Mutating a minibinder against an Oceanospirillales dehydrogenase

The starting design is a 65-residue minibinder that lays two helices against a dehydrogenase from Oceanospirillales.

Starting binder: SEEARQKRLKRIGYIIYKTKKLYRVVLDSLEESSDDERREVLERIAAQTLAQIQRYEAAYAAVAA

Target, possibly one domain of the enzyme: MSDSSVASFQFHRQQLAEFAEKLPVALAEVVQEEQKNELVANLAAACEALDQDHANGWHLAQNWFFSFIGNHPQLTPIVPRDLLWFLGGDCLHFLSDEEIDQFQKVEDKMADDNLSWSDAKRQIFNH

Structure prediction before any mutation:
Amino acid sequence: MSDSSVASFQFHRQQLAEFAEKLPVALAEVVQEEQKNELVANLAAACEALDQDHANGWHLAQNWFFSFIGNHPQLTPIVPRDLLWFLGGDCLHFLSDEEIDQFQKVEDKMADDNLSWSDAKRQIFNH
Amino acid sequence: SEEARQKRLKRIGYIIYKTKKLYRVVLDSLEESSDDERREVLERIAAQTLAQIQRYEAAYAAVAA
Repeated sequence: MSDSSVASFQFHRQQLAEFAEKLPVALAEVVQEEQKNELVANLAAACEALDQDHANGWHLAQNWFFSFIGNHPQLTPIVPRDLLWFLGGDCLHFLSDEEIDQFQKVEDKMADDNLSWSDAKRQIFNH
Repeated sequence: SEEARQKRLKRIGYIIYKTKKLYRVVLDSLEESSDDERREVLERIAAQTLAQIQRYEAAYAAVAA
């Protein structure tokens, strides 16, 4: 937890919450209702697990996003890139080499300059 | 090409790095946990994560050769 500072975790957790709120609308008339309900319910369960048991929740969320993009590649644009970096593991396959380099620089910038994720990202990606 | 090969090595290296950080989180959670059911879940995650690291390390070595 300390390597993912409280501020960094809070940012990505909020981003995940915002994605989860938009998911039912984004899936409307794109996938069948039963599949939509399953996707929504499983993501909600991963989020709850993340709040209760960080390691287990992280694992569940990582697997959820990997499967989501793998099974619904046309929906990839709705997934925040920052979140894929945060989740890590196999989710990094969906990022470009340039994005991976830039997100590593964001983490280095945060540590070096004691910046929030948002501020560091703005400096790295805005150039 | 050599440029393509170096990009693959760098990419695999980042994946290994991030996966090892997750592994450390899982190991720290195991160290703090006394609940048998939670420990069983974490041990499965740790084993899966370690196996993933080993597969990526083998892939790295294969590209580097």

On binder helix 1, K10 and R11 form salt bridges with target D101 and D97 respectively, while K18 and K21 both pair with target E107. Among these charges, binder Y14 rests on target I100, D101 and Q104, I15 on target L92, and L22 on target W58. Helix 2 runs from target D53, which pairs with binder R38, past target N56 and H59 to D90 and H93.

All structures here are computed, as is every verdict on whether binding rises, falls or holds; nothing is measured. Each step mutates the incumbent, meaning the best design so far.

Step 1. R to Q at position 38 leaves computed binding about where it was. The arginine on helix 2 lies against target D53 and forms a salt bridge with it, whereas the glutamine only grazes it. That charge pair appears dispensable. The starting design remains the incumbent.

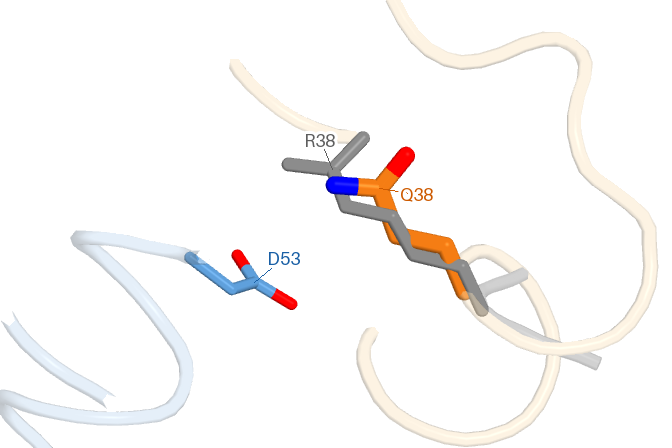
R to Q at binder position 38 beside target D53, with the old side chain gray, the new one orange and target residues blue. Here and below, any dashes link polar atoms that lie close in one sampled model; a bond that most other predictions lack is treated as absent in the text.

Step 2. I to T at position 45 ranks level with the incumbent and is not kept. The isoleucine sits on target N56 and H59, the smaller threonine on A55 and H59. Elsewhere, binder T49 and Q52 gain hydrogen bonds to target H59 and Q62, while binder R11 loses one to the backbone of target H93. These and other shifts may cancel out.

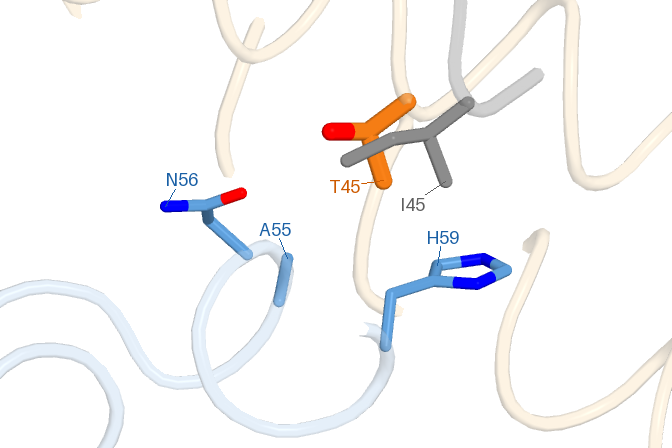
I to T at binder position 45, with target A55, N56 and H59.

Step 3. With L to V at position 42, predicted binding is essentially unchanged. The leucine only brushes target A55, and the valine makes no lasting contact, so there seems little to lose by shortening this side chain. Binder V26 picks up packing against target W58, but the incumbent stays.

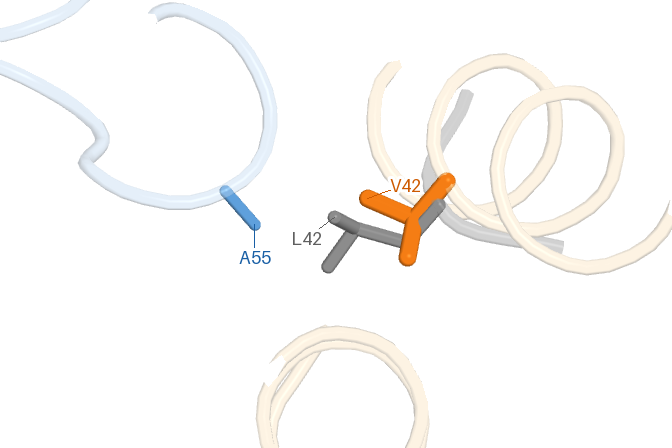
L to V at binder position 42, near target A55.

Step 4. Y to K at position 17 gives a better predicted binder. The tyrosine hardly reaches target Q104; the lysine lies along it and forms a salt bridge with target D108. Binder K18 also gains packing against target F86. A flexible, positive side chain probably suits this spot because it extends the charge pairing of helix 1 to another acidic residue. K17 is carried forward.

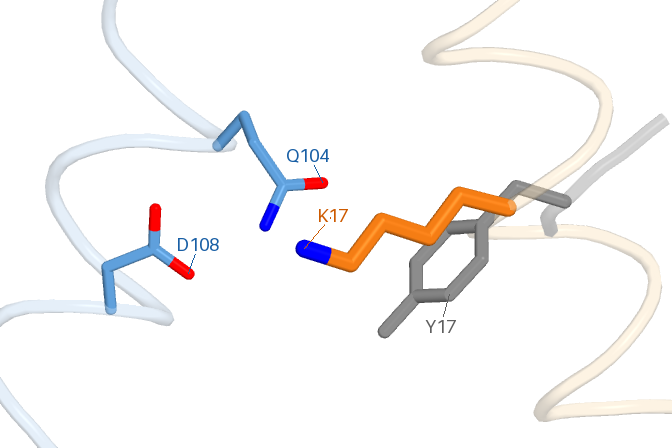
Y to K at binder position 17, with target Q104 and D108.

Step 5. R to D at position 11 and L to K at position 22 together score below the incumbent and are dropped. Beforehand, R11 pairs with target D97, rests on I100 and hydrogen-bonds to the backbone of L92, L95 and S96, while binder L22 covers target W58. The variant cannot be placed reliably. An acid facing D97 and a charge against W58 are both plausible liabilities, but their effects cannot be separated.

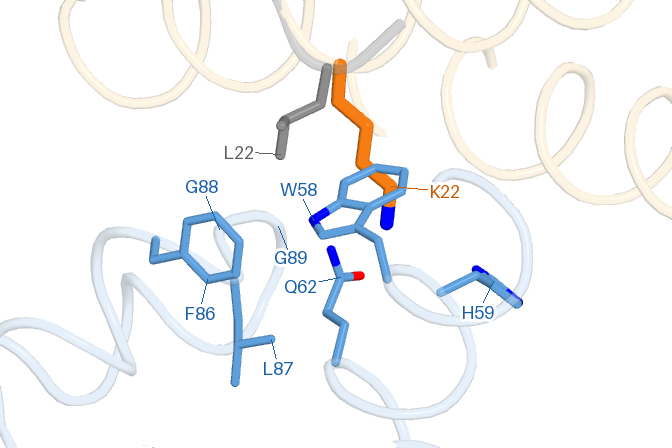
L to K at binder position 22, laid onto the earlier design's pose, with target residues including W58, H59 and G88.

Step 6. Y to R at position 56 is expected neither to help nor to hurt. The tyrosine hydrogen-bonds to the side chain of target D90 and the backbone of G89 and D90, while the arginine merely skims both residues. Those bonds apparently contribute little, and the new positive charge finds no salt bridge. Y56 stays.

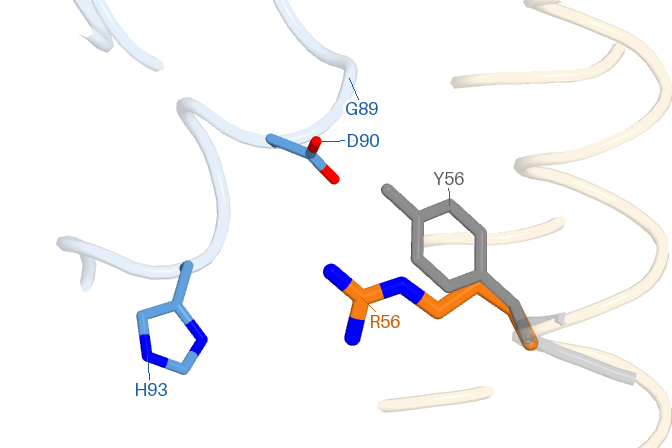
Y to R at binder position 56, with target G89, D90 and H93.

Step 7. When R to D at position 11 is combined with Q to K at position 48, computed binding goes down. In the incumbent, R11 holds target D97 and the nearby backbone, and binder Q48 hydrogen-bonds to target H59. The variant has no dependable binding geometry and is discarded. Suspicion falls on the aspartate, shared with step 5, although neither step tests it alone.

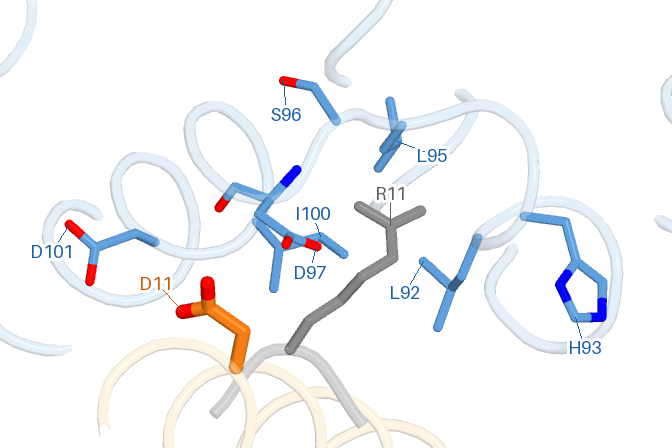
R to D at binder position 11, with target residues including L92, L95, S96 and D97.

Step 8. R to K at position 11, on its own, ranks worse than the incumbent. The positive charge is preserved, yet the binder's placement becomes uncertain. Arginine's broad guanidinium group can donate hydrogen bonds to the backbone of target L92, L95 and S96 while pairing with D97, an arrangement that lysine's single amino group probably cannot reproduce. R11 is retained.

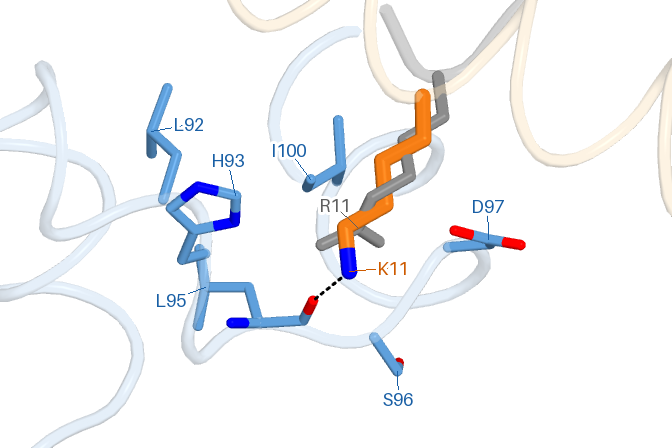
R to K at binder position 11, with target residues including L92, L95, D97 and I100.

Step 9. K to E at position 10 makes a poorer predicted binder. The salt bridge to target D101 gives way to two negative charges close together, and binder R11's added packing on target D97 does not make up for it. Lost attraction and new repulsion are the likely causes. The mutation is rejected.

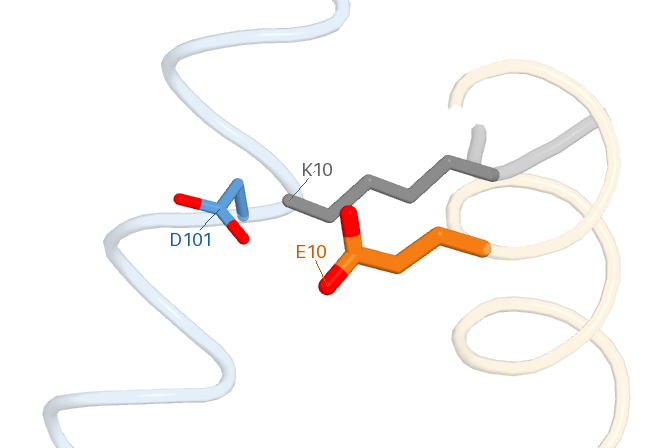
K to E at binder position 10, beside target D101.

Step 10. V to S at position 41 scores about the same as the incumbent. Valine and serine each make only glancing contact with target N56, so a small hydroxyl side chain appears to add nothing to the interface. The serine is not adopted.

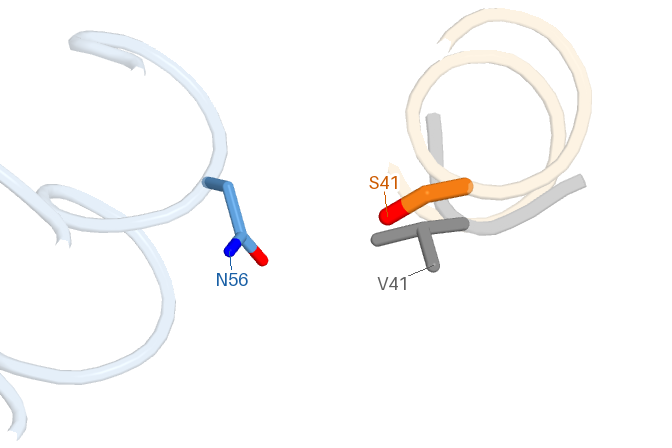
V to S at binder position 41, beside target N56.

Step 11. With V to N at position 41, computed binding goes up. The valine's marginal contact with target N56 becomes a hydrogen bond. Since serine made no difference, polarity alone seems insufficient; asparagine's longer amide probably has the reach and geometry to meet the target's amide. The new incumbent carries K17 and N41.

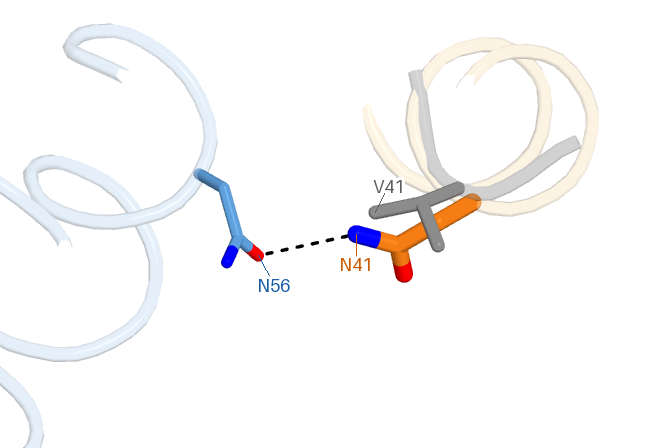
V to N at binder position 41, beside target N56.

Step 12. K to N at position 21 plus S to M at position 29 ranks far worse, and neither is kept. In the incumbent, K21 forms a salt bridge with target E107, and binder S29 lies at the fringe of target A55. No trustworthy model of the new complex emerges. Removing the charge, crowding A55 with a longer side chain, or both could be responsible.

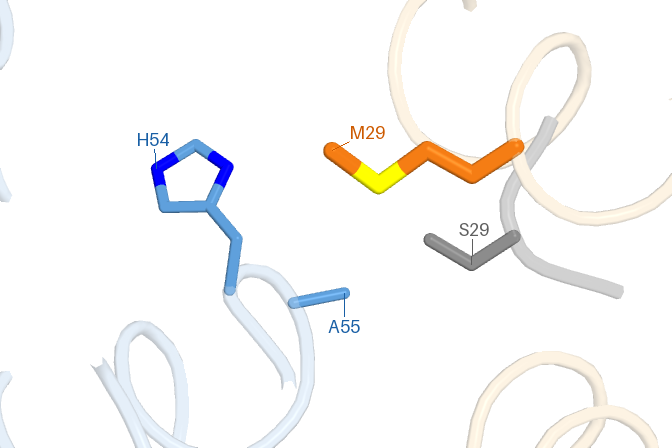
S to M at binder position 29, with target H54 and A55.

Step 13. The pairing of K to R at position 7 with I to H at position 15 is expected to hurt binding. Position 7 largely loses its packing on target D97. Binder I15 nestles against target L92 and I100, whereas the histidine meets L92 and H93 and hydrogen-bonds to the backbone of G89. Despite gains elsewhere, binder Y14, K17 and K18 each lose some packing. Helix 1 may be seated less well, though neither mutation can be singled out. The incumbent stands.

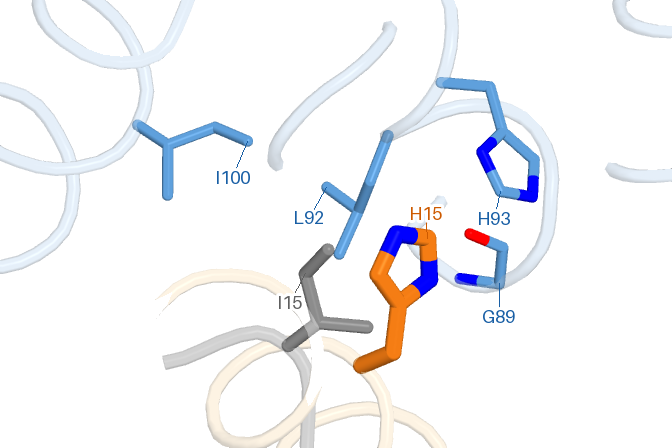
I to H at binder position 15, with target G89, L92, H93 and I100.

Step 14. K to I at position 18 scores far below the incumbent. The lysine packs against target W85, F86 and L92, hydrogen-bonds to the W85 backbone and pairs with E107. With isoleucine, the binder has no well-defined position on the target. A short, branched hydrocarbon cannot supply either polar interaction and may fit the site poorly, which would account for so large a drop. K18 stays.

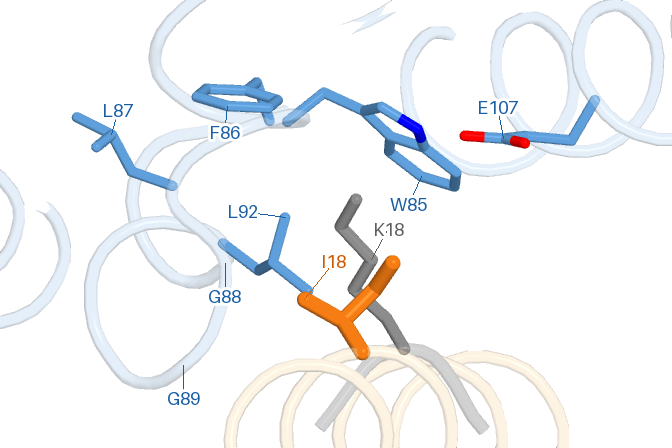
K to I at binder position 18, with target residues including W85, F86, L92 and E107.

Step 15. Q to L at position 48 makes no appreciable difference to predicted binding. The glutamine's hydrogen bond to target H59 disappears, leaving the leucine in faint contact with that residue. The bond seems to carry little weight, and the incumbent is unchanged.

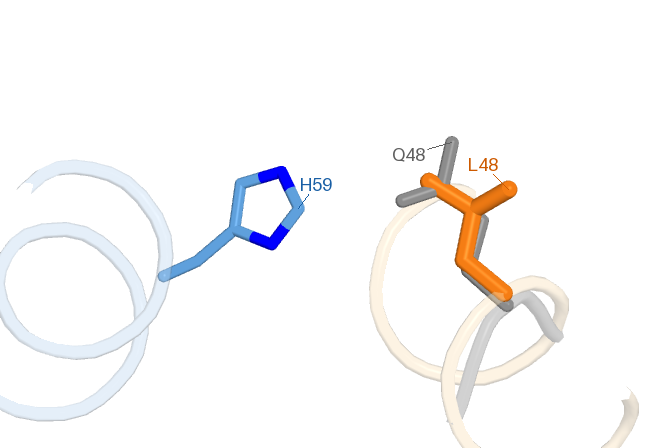
Q to L at binder position 48, beside target H59.

Step 16. L to F at position 22 with R to Q at position 38 yields a far better predicted binder. The leucine contacts target W58 and G88, while the phenylalanine lies against W58 and H59. Position 38 trades its salt bridge with target D53 for a hydrogen bond, and binder V25 gains packing on target A55. Q38 alone was neutral in step 1, albeit on an earlier design, so F22 is the likelier source of the gain, plausibly because its ring suits the two aromatic target side chains. Both mutations join the incumbent.

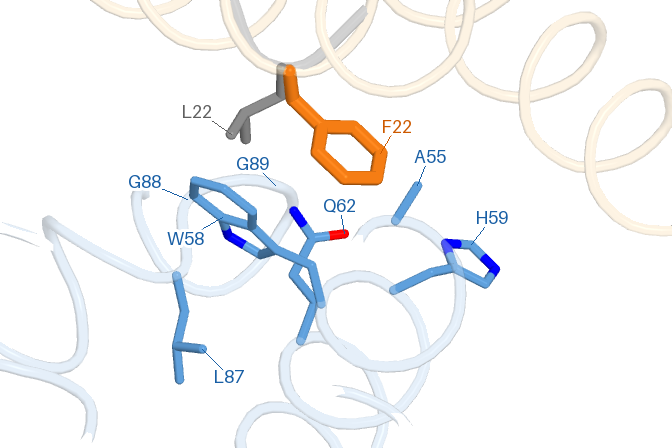
L to F at binder position 22, with target residues including A55, W58, H59 and G88.

Step 17. L to Y at position 42 sends computed binding down and is not kept. The leucine is only loosely in touch with target D53, A55 and N56; the tyrosine hydrogen-bonds to D53 and presses on the other two. Binder Q38 meanwhile loses its packing on D53. The large ring may displace its neighbour, but the contacts do not clearly explain the decline.

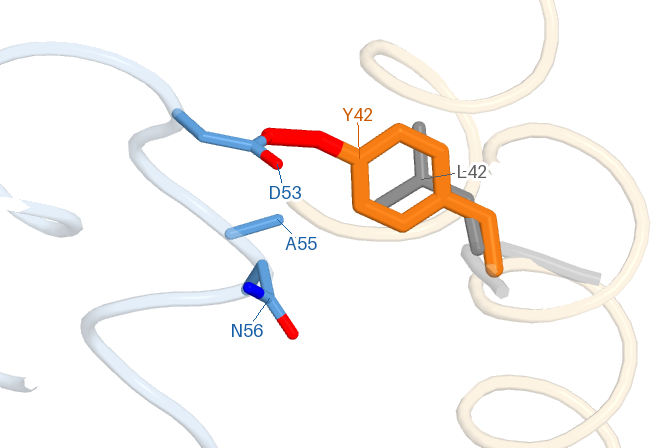
L to Y at binder position 42, with target D53, A55 and N56.

Step 18. E to A at position 37 and Q to E at position 48 together rank alongside the incumbent. Position 37 has no persistent target contact in either form, and the glutamate at 48 keeps the hydrogen bond to target H59. This agrees with the tolerance seen in step 15. Neither mutation is carried forward.

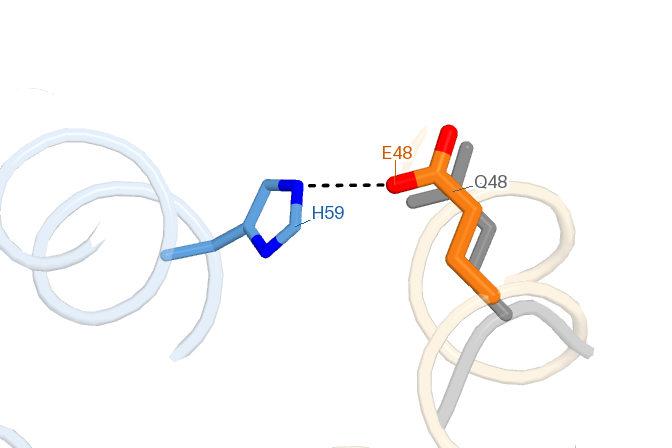
Q to E at binder position 48, beside target H59.

Step 19. After Y to R at position 14 and K to Y at position 17, computed binding holds steady. The arginine keeps the packing on target I100 and Q104 and forms a salt bridge with D101. The tyrosine at 17 still rests on target Q104 but gives up the bridge to D108. Given step 4, one charge pair may be compensating for the other, though R14 is not tested alone. The incumbent stays.

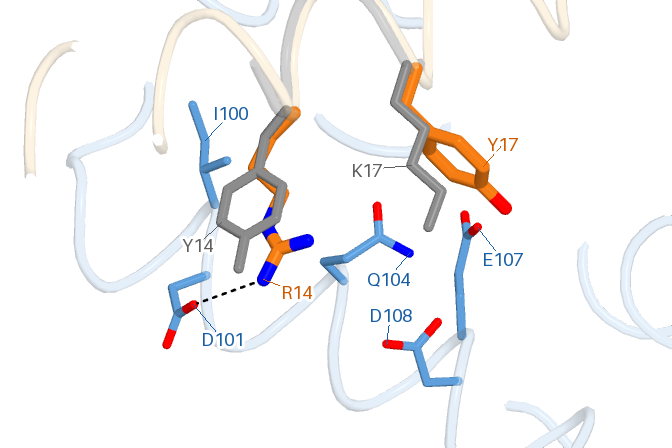
Y to R at binder position 14 and K to Y at position 17, with target I100, D101, Q104, E107 and D108.

The best design overall is the incumbent from step 16, which ranks far better than the start and has a confidently predicted interface. It carries Y to K at position 17, L to F at position 22, R to Q at position 38 and V to N at position 41.

Final binder: SEEARQKRLKRIGYIIKKTKKFYRVVLDSLEESSDDEQRENLERIAAQTLAQIQRYEAAYAAVAA

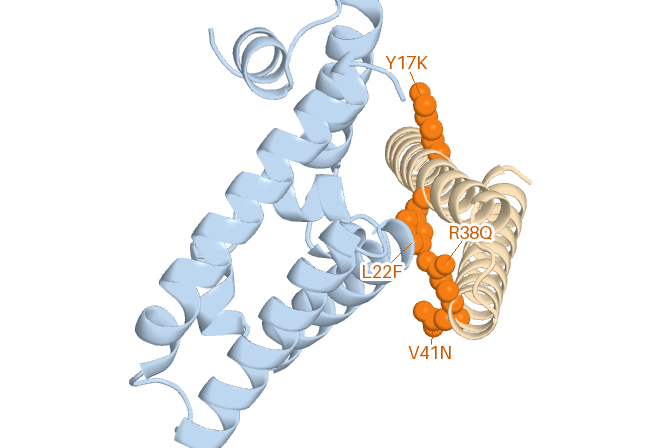
The whole final complex, with the target pale blue, the binder pale orange and the side chains that differ from the start as orange spheres.

Against this target, the predictions favor a positively charged helix 1 facing the acidic surface: binder K10 at target D101, R11 at D97, K17 at D108, and K18 and K21 at E107. R11 and K18 also engage the target backbone, and at position 11 even lysine falls short. Beside these charges, the predictions favor an aromatic ring at binder position 22 against target W58 and H59, probably a hydrophobic residue at 15 against target L92, and a large side chain at 14 across target I100 and Q104. The evidence for positions 14, 15, 21 and 22 comes only from paired mutations.

Helix 2 appears more tolerant. Its clearest predicted preference is asparagine at 41, reaching target N56, while the single mutations at binder positions 38, 45, 48 and 56 change little. The predictions argue against an acid facing target D101 and probably D97, against replacing binder R11 or K18, and against a bulky tyrosine at binder position 42, even though it adds contacts.